# Minibinder variants against a Bacteroidota endonuclease

The target is an endonuclease from Bacteroidota, possibly a single domain of it.

Target sequence: MFTVYVLYSIHFDKIYIGYSSDLADRFKSHNELATKGWTIKFRPWSILHTEDFVSKSEAMKRELQLKSAAGRRFIRELVTKNQLRDNSSA

Starting binder sequence: SNEEIEKFVIEKVNELFDALVEILMESPYADSIDSDETISALIDHFDSTIEAMIKAGASQEEIDAMIKKLKAEHLAFLREKLEEARKAQ

Predicted starting complex, target first:
């Protein structure tokens, strides 16, 4: 089981895309535990989107799709929905 | 039409991604290379090239020819990077 995930940093307007067999562990690494890497510069992160796959190859393909121009458009729509939801909660 | 060209490009991009994944899954050295940076650069180059052709009014036949050329180049480049990783082991 592999999870393709999209992280969003609202304070920096940054997006990170990856996949993992253990999303909870990987997210905690990005958001709390890691001492190196690009993502530590833009903490805190939230999980914007997840998709689950049985095979690693399916997850890898989906990560590529999300990194494309079409994928970036899809992710920006999700950011807009998330911002509208946050505004409604206020 | 632009709609037909965009559908064609999406189909061909998915075929490229299938081929890239196949190579990465075949190689025991995929984790040893900077594949995220390498792959991101290939995707950006593909997208920008095809977008420029669409804006210039290129025909579907011209776009298809460029897609075939880029696919061959990108697959060869990825295989080269994996071979470099094999030799560095």
């Amino acid at each position: 089981m592999f999870t393709v995930y999209v992280l969003y940093s609202i304070h920096f307007d940054k997006i990170y895309i990856g996949y993992s067999s253990d999303l909870a562990d990987r997210f905690k690494s990005h958001n709390e535990l890691a001492t190196k890497g690009w993502t530590i510069k833009f903490r805190p992160w939230s999980i914007l989107h997840t998709e689950d796959f049985v095979s690693k190859s399916e997850a890898m393909k989906r990560e590529l799709q999300l990194k494309s121009a079409a994928g970036r458009r899809f992710i920006r729509e999700l950011v807009t929905k998330n911002q509208l939801r946050d505004n409604s909660s206020a | 039409s632009n709609e037909e060209i965009e559908k064609f490009v999406i189909e061909k991009v998915n075929e490229l991604f299938d081929a890239l994944v196949e190579i990465l899954m075949e190689s025991p050295y995929a984790d040893s290379i900077d594949s995220d940076e390498t792959i991101s650069a290939l995707i950006d180059h593909f997208d920008s090239t095809i977008e420029a052709m669409i804006k210039a009014g290129a025909s579907q036949e011209e776009i298809d020819a460029m897609i075939k050329k880029l696919k061959a180049e990108h697959l060869a480049f990825l295989r080269e990077k994996l071979e470099e990783a094999r030799k560095a082991q």

All structures and binding outcomes here are computed predictions, not laboratory measurements.

## 1. M25N

In the starting design, the first reference, binder Met25 on helix 1 rests against target Lys56, Ser57 and Met60. What does asparagine do there?

Prediction: The variant ranks far lower, with no reliable bound arrangement. A short polar amide probably cannot replace methionine's nonpolar packing.

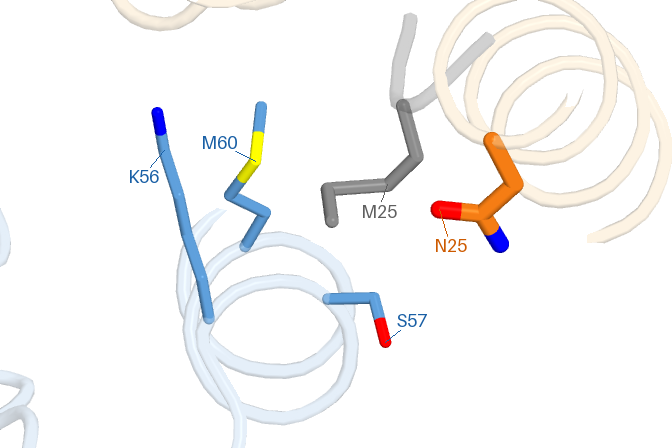
M25N beside target Lys56, Ser57 and Met60, with the old side chain gray, the new one orange and target residues blue. Here and below, any dashes link polar atoms that lie close in one sampled model; the discussion ignores those that don't recur across predictions.

## 2. I39M+S40D

On binder helix 2, Ile39 contacts target Leu64, and Ser40 grazes target Lys67. What if they become methionine and aspartate?

Prediction: The pair scores above the reference and is carried forward. Met39 keeps the Leu64 contact, while Asp40 forms a salt bridge with Lys67. The charge pairing may help, but neither substitution is tested alone.

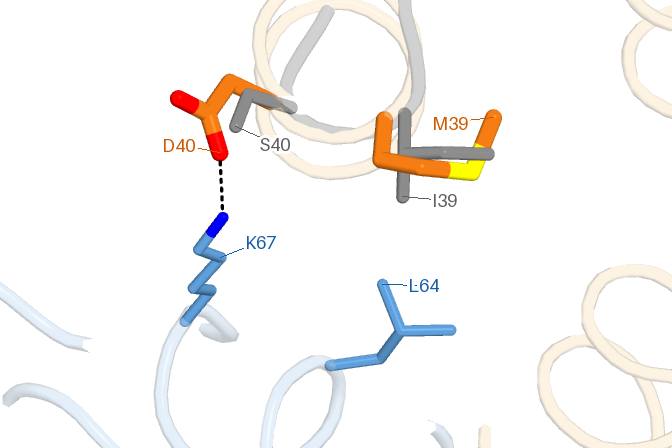
I39M+S40D with target Leu64 and Lys67.

## 3. D47Q

Binder Asp47, on helix 2, lies against target Ala69, hydrogen-bonds to its backbone and forms a salt bridge with target Arg72. How does glutamine compare?

Prediction: It is expected to weaken binding greatly, leaving the binder's placement uncertain. Glutamine lacks the negative charge, and its extra length may disturb the backbone hydrogen bond.

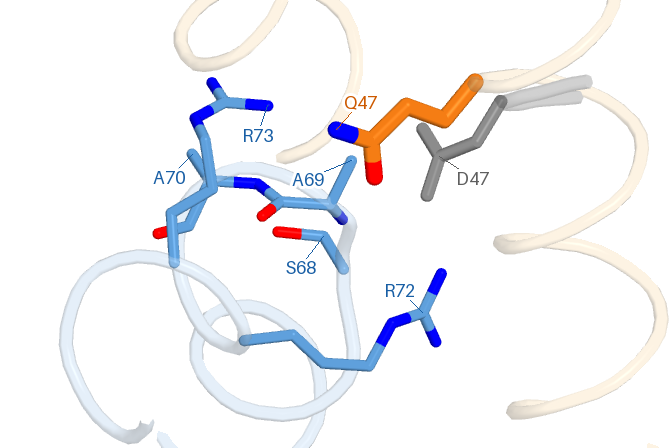
D47Q overlaid on the reference pose, near target Ala69 and Arg72.

## 4. F17H+I43F

Binder Phe17 on helix 1 contacts target Leu64, Gln65 and Ser68, while binder Ile43 on helix 2 meets target Leu64, Lys67 and Ser68. What follows from histidine and phenylalanine, respectively?

Prediction: The variant falls far below the reference and yields no dependable complex. A more polar ring and a bulkier neighbor could each upset packing around Leu64.

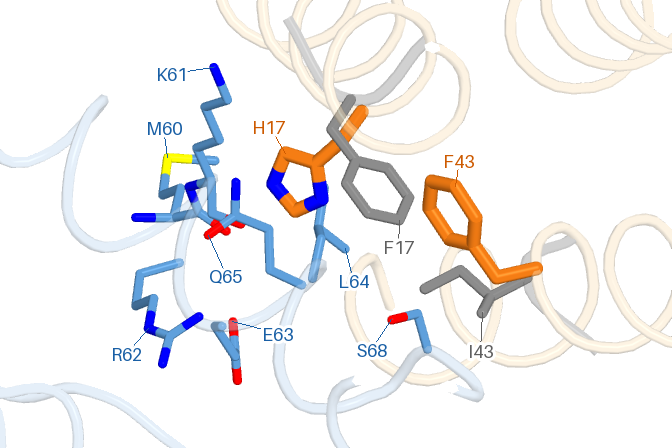
F17H+I43F overlaid on the reference pose, near target Leu64, Gln65 and Ser68.

## 5. S35Q

Binder Ser35, on helix 2, has no consistent target contact. Does a change to glutamine matter?

Prediction: This variant ranks higher and becomes the reference. Gln35 just reaches target Met60, a contact too faint to explain the gain clearly.

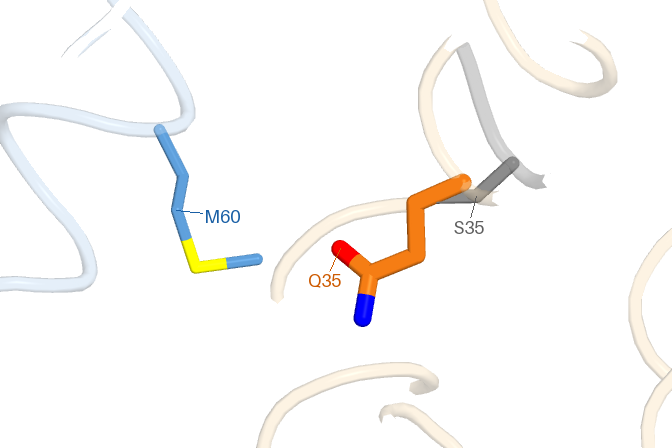
S35Q with target Met60.

## 6. L24R+M25I

On binder helix 1, Leu24 leans on target Met60, and binder Met25 touches target Ser57 and Met60. How do arginine at 24 and isoleucine at 25 fare?

Prediction: Together they score below the reference. Arg24 still contacts Met60 and adds a salt bridge to target Glu63, but Ile25 touches only target Lys56. Elsewhere, binder Asp40 gains a bridge to target Arg72, while binder Ile10 and Phe17 lose contact with target Ala70 and Ser68, respectively. Altered packing may outweigh the new charge pairs, though the substitutions' effects cannot be separated.

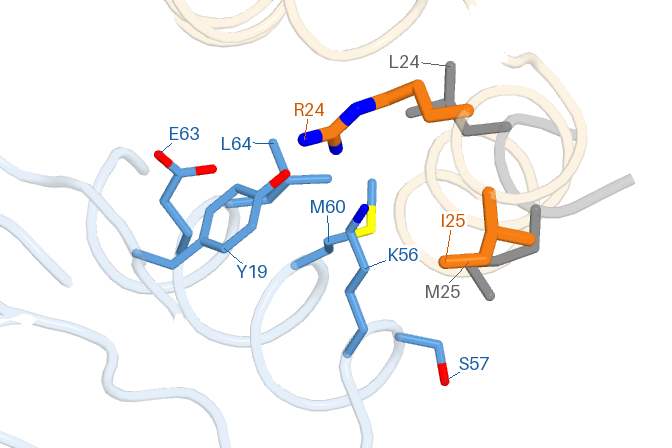
L24R+M25I with target Lys56, Ser57, Met60 and Glu63.

## 7. F17Y

Binder Phe17 sits against target Leu64, Gln65 and Ser68. What happens when tyrosine adds a hydroxyl to the ring?

Prediction: Modelled binding weakens sharply, and no trustworthy pose emerges. The site may lack room or a hydrogen-bond partner for the hydroxyl.

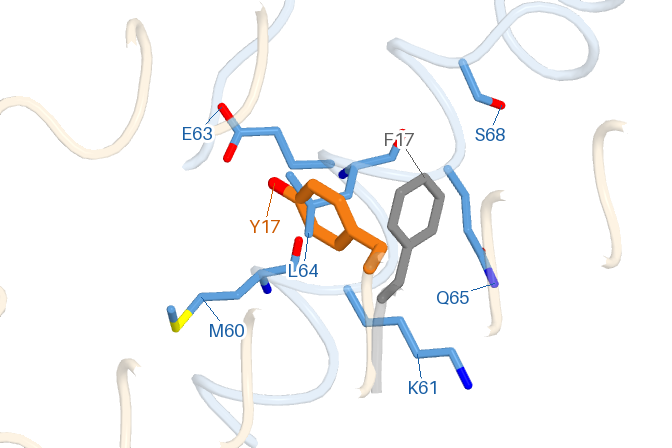
F17Y overlaid on the reference pose, near target Leu64, Gln65 and Ser68.

## 8. L24V+D47Q

Binder Leu24 touches target Met60, and binder Asp47 hydrogen-bonds to the backbone of target Ala69. What comes of pairing valine at 24 with glutamine at 47?

Prediction: The pair ranks far lower, with no settled placement. D47Q alone was already very costly, so this says little about valine.

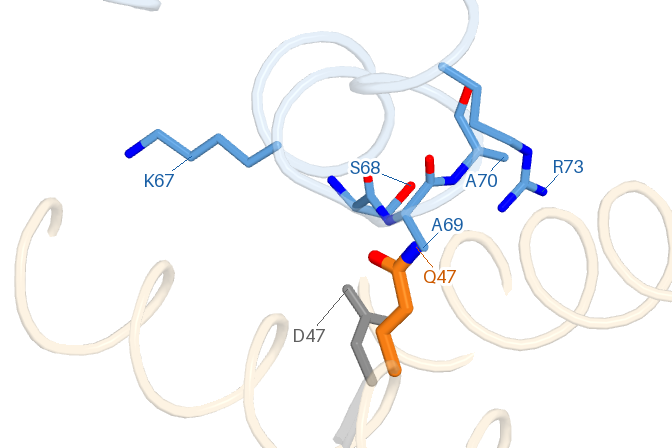
D47Q from this pair, overlaid on the reference pose near target Ser68, Ala69 and Ala70.

## 9. V13Q

Binder Val13, on helix 1, makes no lasting contact with the target. What is the effect of glutamine?

Prediction: It is predicted to strengthen binding greatly and joins the reference. Gln13 only brushes target Ser68. A longer polar side chain may suit the interface rim, but this contact hardly accounts for so large a gain.

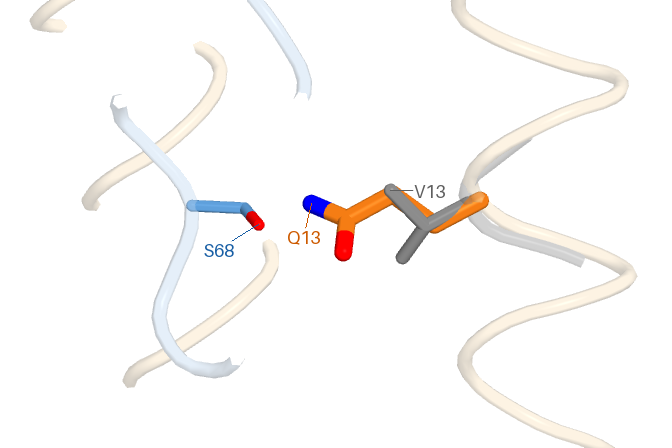
V13Q with target Ser68.

## 10. E6L+N14I

On binder helix 1, Glu6 forms a salt bridge with target Arg73, and Asn14 hydrogen-bonds to target Gln65. What if leucine and isoleucine take their places?

Prediction: The variant scores far below the reference. Neither new residue keeps a regular target contact. Losing the polar interactions is the likely cause, though each one's share is unknown.

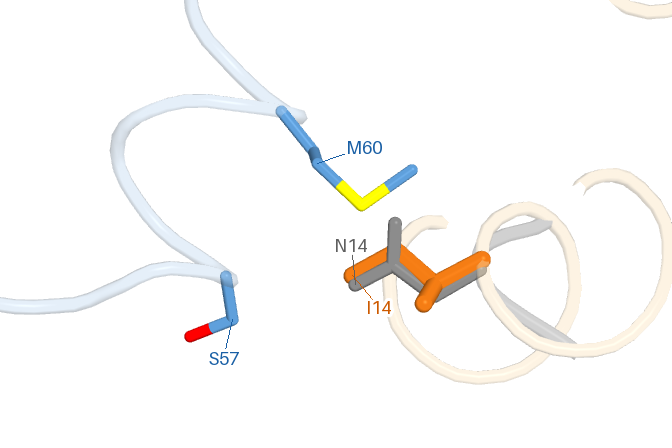
N14I with target Ser57 and Met60, the reference binder overlaid on the variant's pose.

## 11. Q13T

Binder Gln13 lightly touches target Ser68. How does threonine do instead?

Prediction: It ranks lower. Like the original valine, Thr13 has no consistent target contact, suggesting that short, branched side chains lack the reach, whether polar or not.

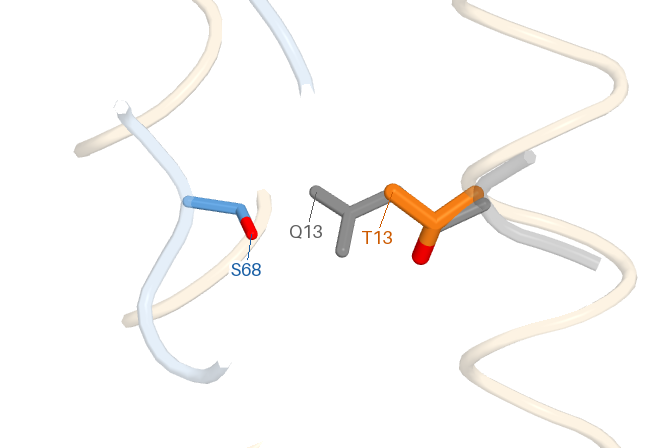
Q13T with target Ser68.

## 12. M25L

Binder Met25 spans target Lys56, Ser57 and Met60. Where does leucine rank?

Prediction: It comes out about level with the reference and is not adopted. Leu25 retains the Ser57 and Met60 contacts, so nonpolar packing there appears sufficient.

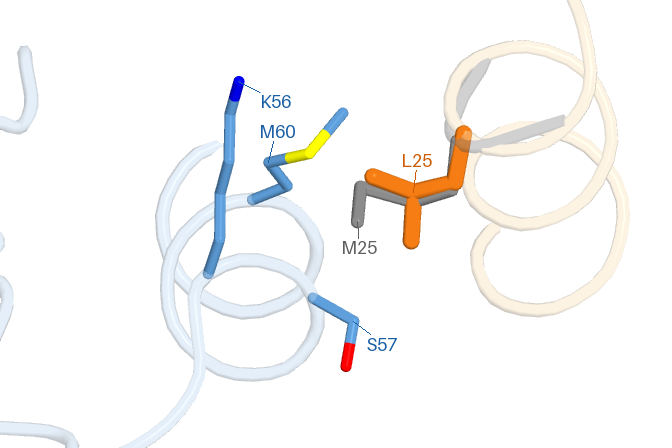
M25L with target Lys56, Ser57 and Met60.

## 13. I43D

Binder Ile43 nestles among target Leu64, Lys67 and Ser68. What does aspartate bring?

Prediction: Computed binding is much weaker, and the complex is poorly defined. Despite the nearby lysine, burying a charge against Leu64 in place of hydrophobic packing is probably costly.

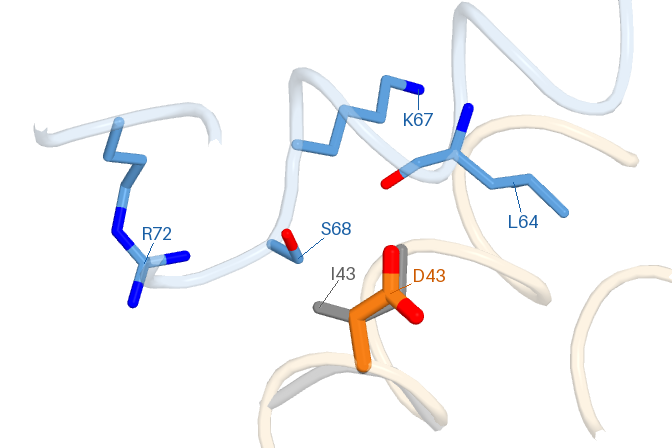
I43D overlaid on the reference pose, near target Leu64, Lys67, Ser68 and Arg72.

## 14. V21Y

Binder Val21, on helix 1, contacts target Ser57, Met60 and Lys61. How does the site respond to tyrosine?

Prediction: The variant drops far below the reference, without a credible docked structure. The large ring probably crowds the target helix.

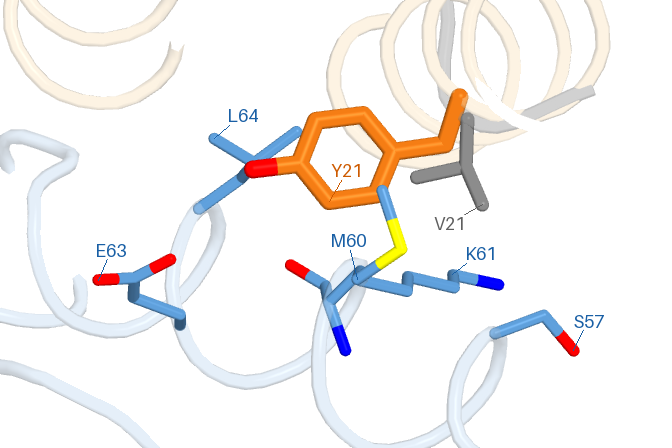
V21Y overlaid on the reference pose, near target Ser57, Met60 and Lys61.

## 15. D47V

Binder Asp47 engages the target's Ala69 backbone and Arg72 side chain. What about valine here?

Prediction: Valine ranks far lower, and the binder cannot be placed reliably. Its side chain offers neither a hydrogen bond nor a charge. Together with D47Q, this suggests a need for a short carboxylate.

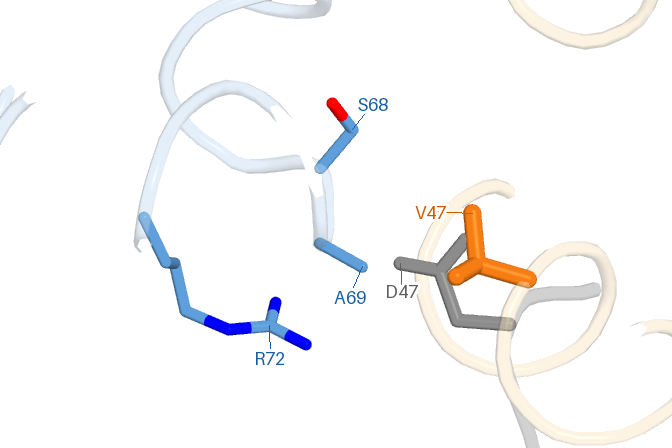
D47V overlaid on the reference pose, near target Ser68, Ala69 and Arg72.

## 16. F17W

Binder Phe17 covers target Leu64, Gln65 and Ser68. What does tryptophan's larger ring change?

Prediction: It is predicted to weaken binding substantially. Trp17 still contacts Leu64 and Gln65 and hydrogen-bonds to Ser68, so the contacts do not explain the loss. As with tyrosine, the site may fit phenylalanine too closely to accept additions.

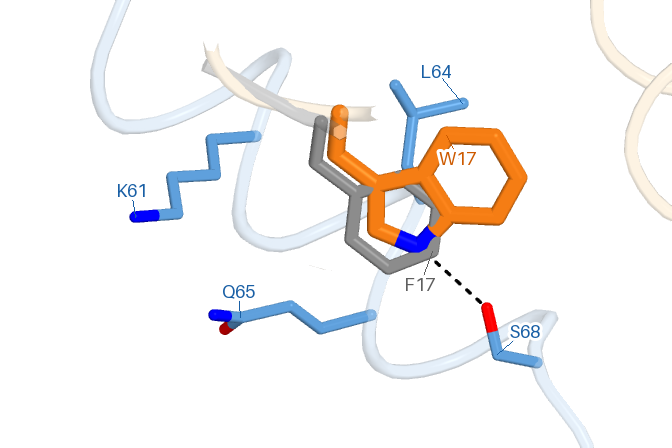
F17W with target Lys61, Leu64, Gln65 and Ser68.

## 17. A56N

Binder Ala56, on helix 2, has no regular partner on the target. Does asparagine make a difference?

Prediction: The ranking is essentially unchanged, and the reference stands. Asn56 also makes no lasting contact, probably being too distant to matter.

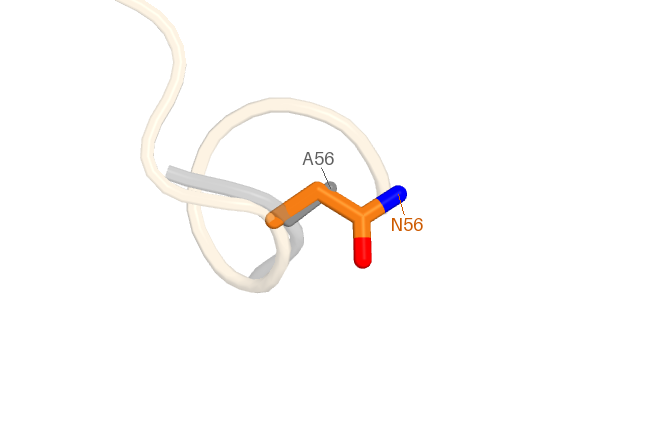
A56N, with no target residue close enough to draw.

## 18. V21I

Binder Val21 meets target Ser57, Met60 and Lys61. What does isoleucine's extra carbon do?

Prediction: The variant roughly ties with the reference, so valine stays. Ile21 also reaches target Leu64, and binder Asn14 picks up target Lys61. However, binder Phe17 and Met25 lose target Ser68 and Ser57, respectively, so gains and losses may cancel.

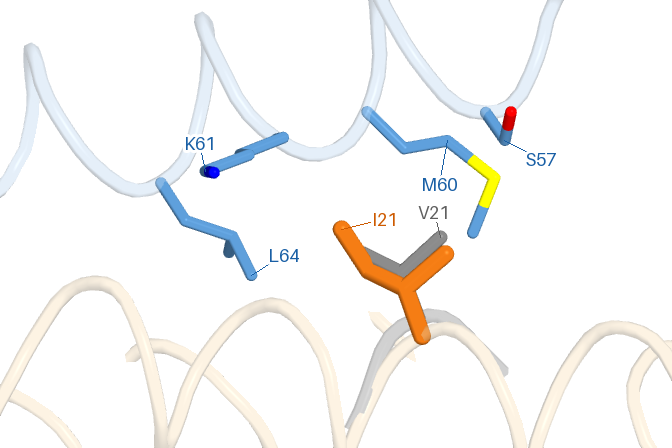
V21I with target Ser57, Met60, Lys61 and Leu64.

## 19. V21Q

What if glutamine replaces binder Val21 against target Ser57, Met60 and Lys61?

Prediction: It scores far below the reference, with no convincing bound pose. Alongside the tyrosine and isoleucine results, this points to a preference for compact, nonpolar side chains.

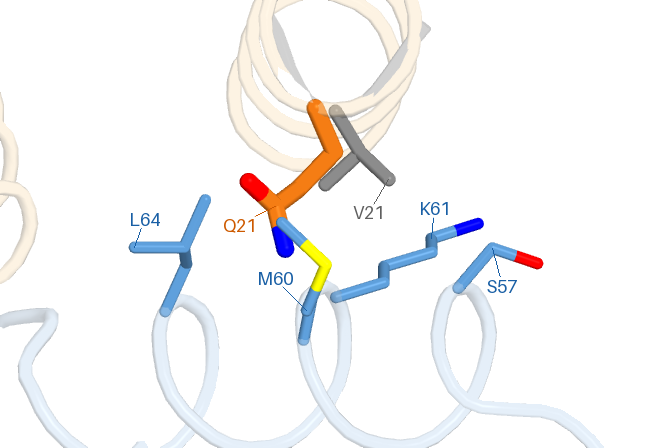
V21Q overlaid on the reference pose, near target Ser57, Met60, Lys61 and Leu64.

## Which design ranks highest?

The best design carries V13Q+S35Q+I39M+S40D. It ranks far above the start and has a confidently predicted interface.

Final sequence: SNEEIEKFVIEKQNELFDALVEILMESPYADSIDQDETMDALIDHFDSTIEAMIKAGASQEEIDAMIKKLKAEHLAFLREKLEEARKAQ

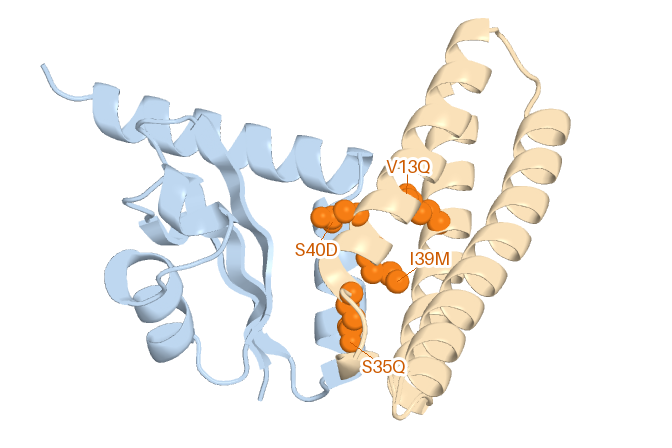
The final complex, with the target pale blue, the binder pale orange and side chains that differ from the start as orange spheres.

## What does this target want from a binder?

The predictions favor a closely fitted nonpolar surface over target Met60 and Leu64. On the binder, that means phenylalanine at 17, valine or isoleucine at 21, methionine or leucine at 25 and isoleucine at 43, with Leu24 and Met39 packing alongside.

Around this core, they favor acidic residues facing the target's positive charges. Binder Asp47, which meets target Ala69 and Arg72, has the clearest support. Binder Asp40 opposite target Lys67, and the polar contacts of binder Glu6 and Asn14, are supported only by paired substitutions. Glutamine is favored at binder positions 13 and 35, although it makes little contact.

The predictions argue against polar or charged replacements at binder positions 21, 25 and 43, larger rings at 17, an aromatic ring at 21 and loss of the carboxylate at 47. An added salt bridge or hydrogen bond does not ensure a higher rank when core packing changes with it.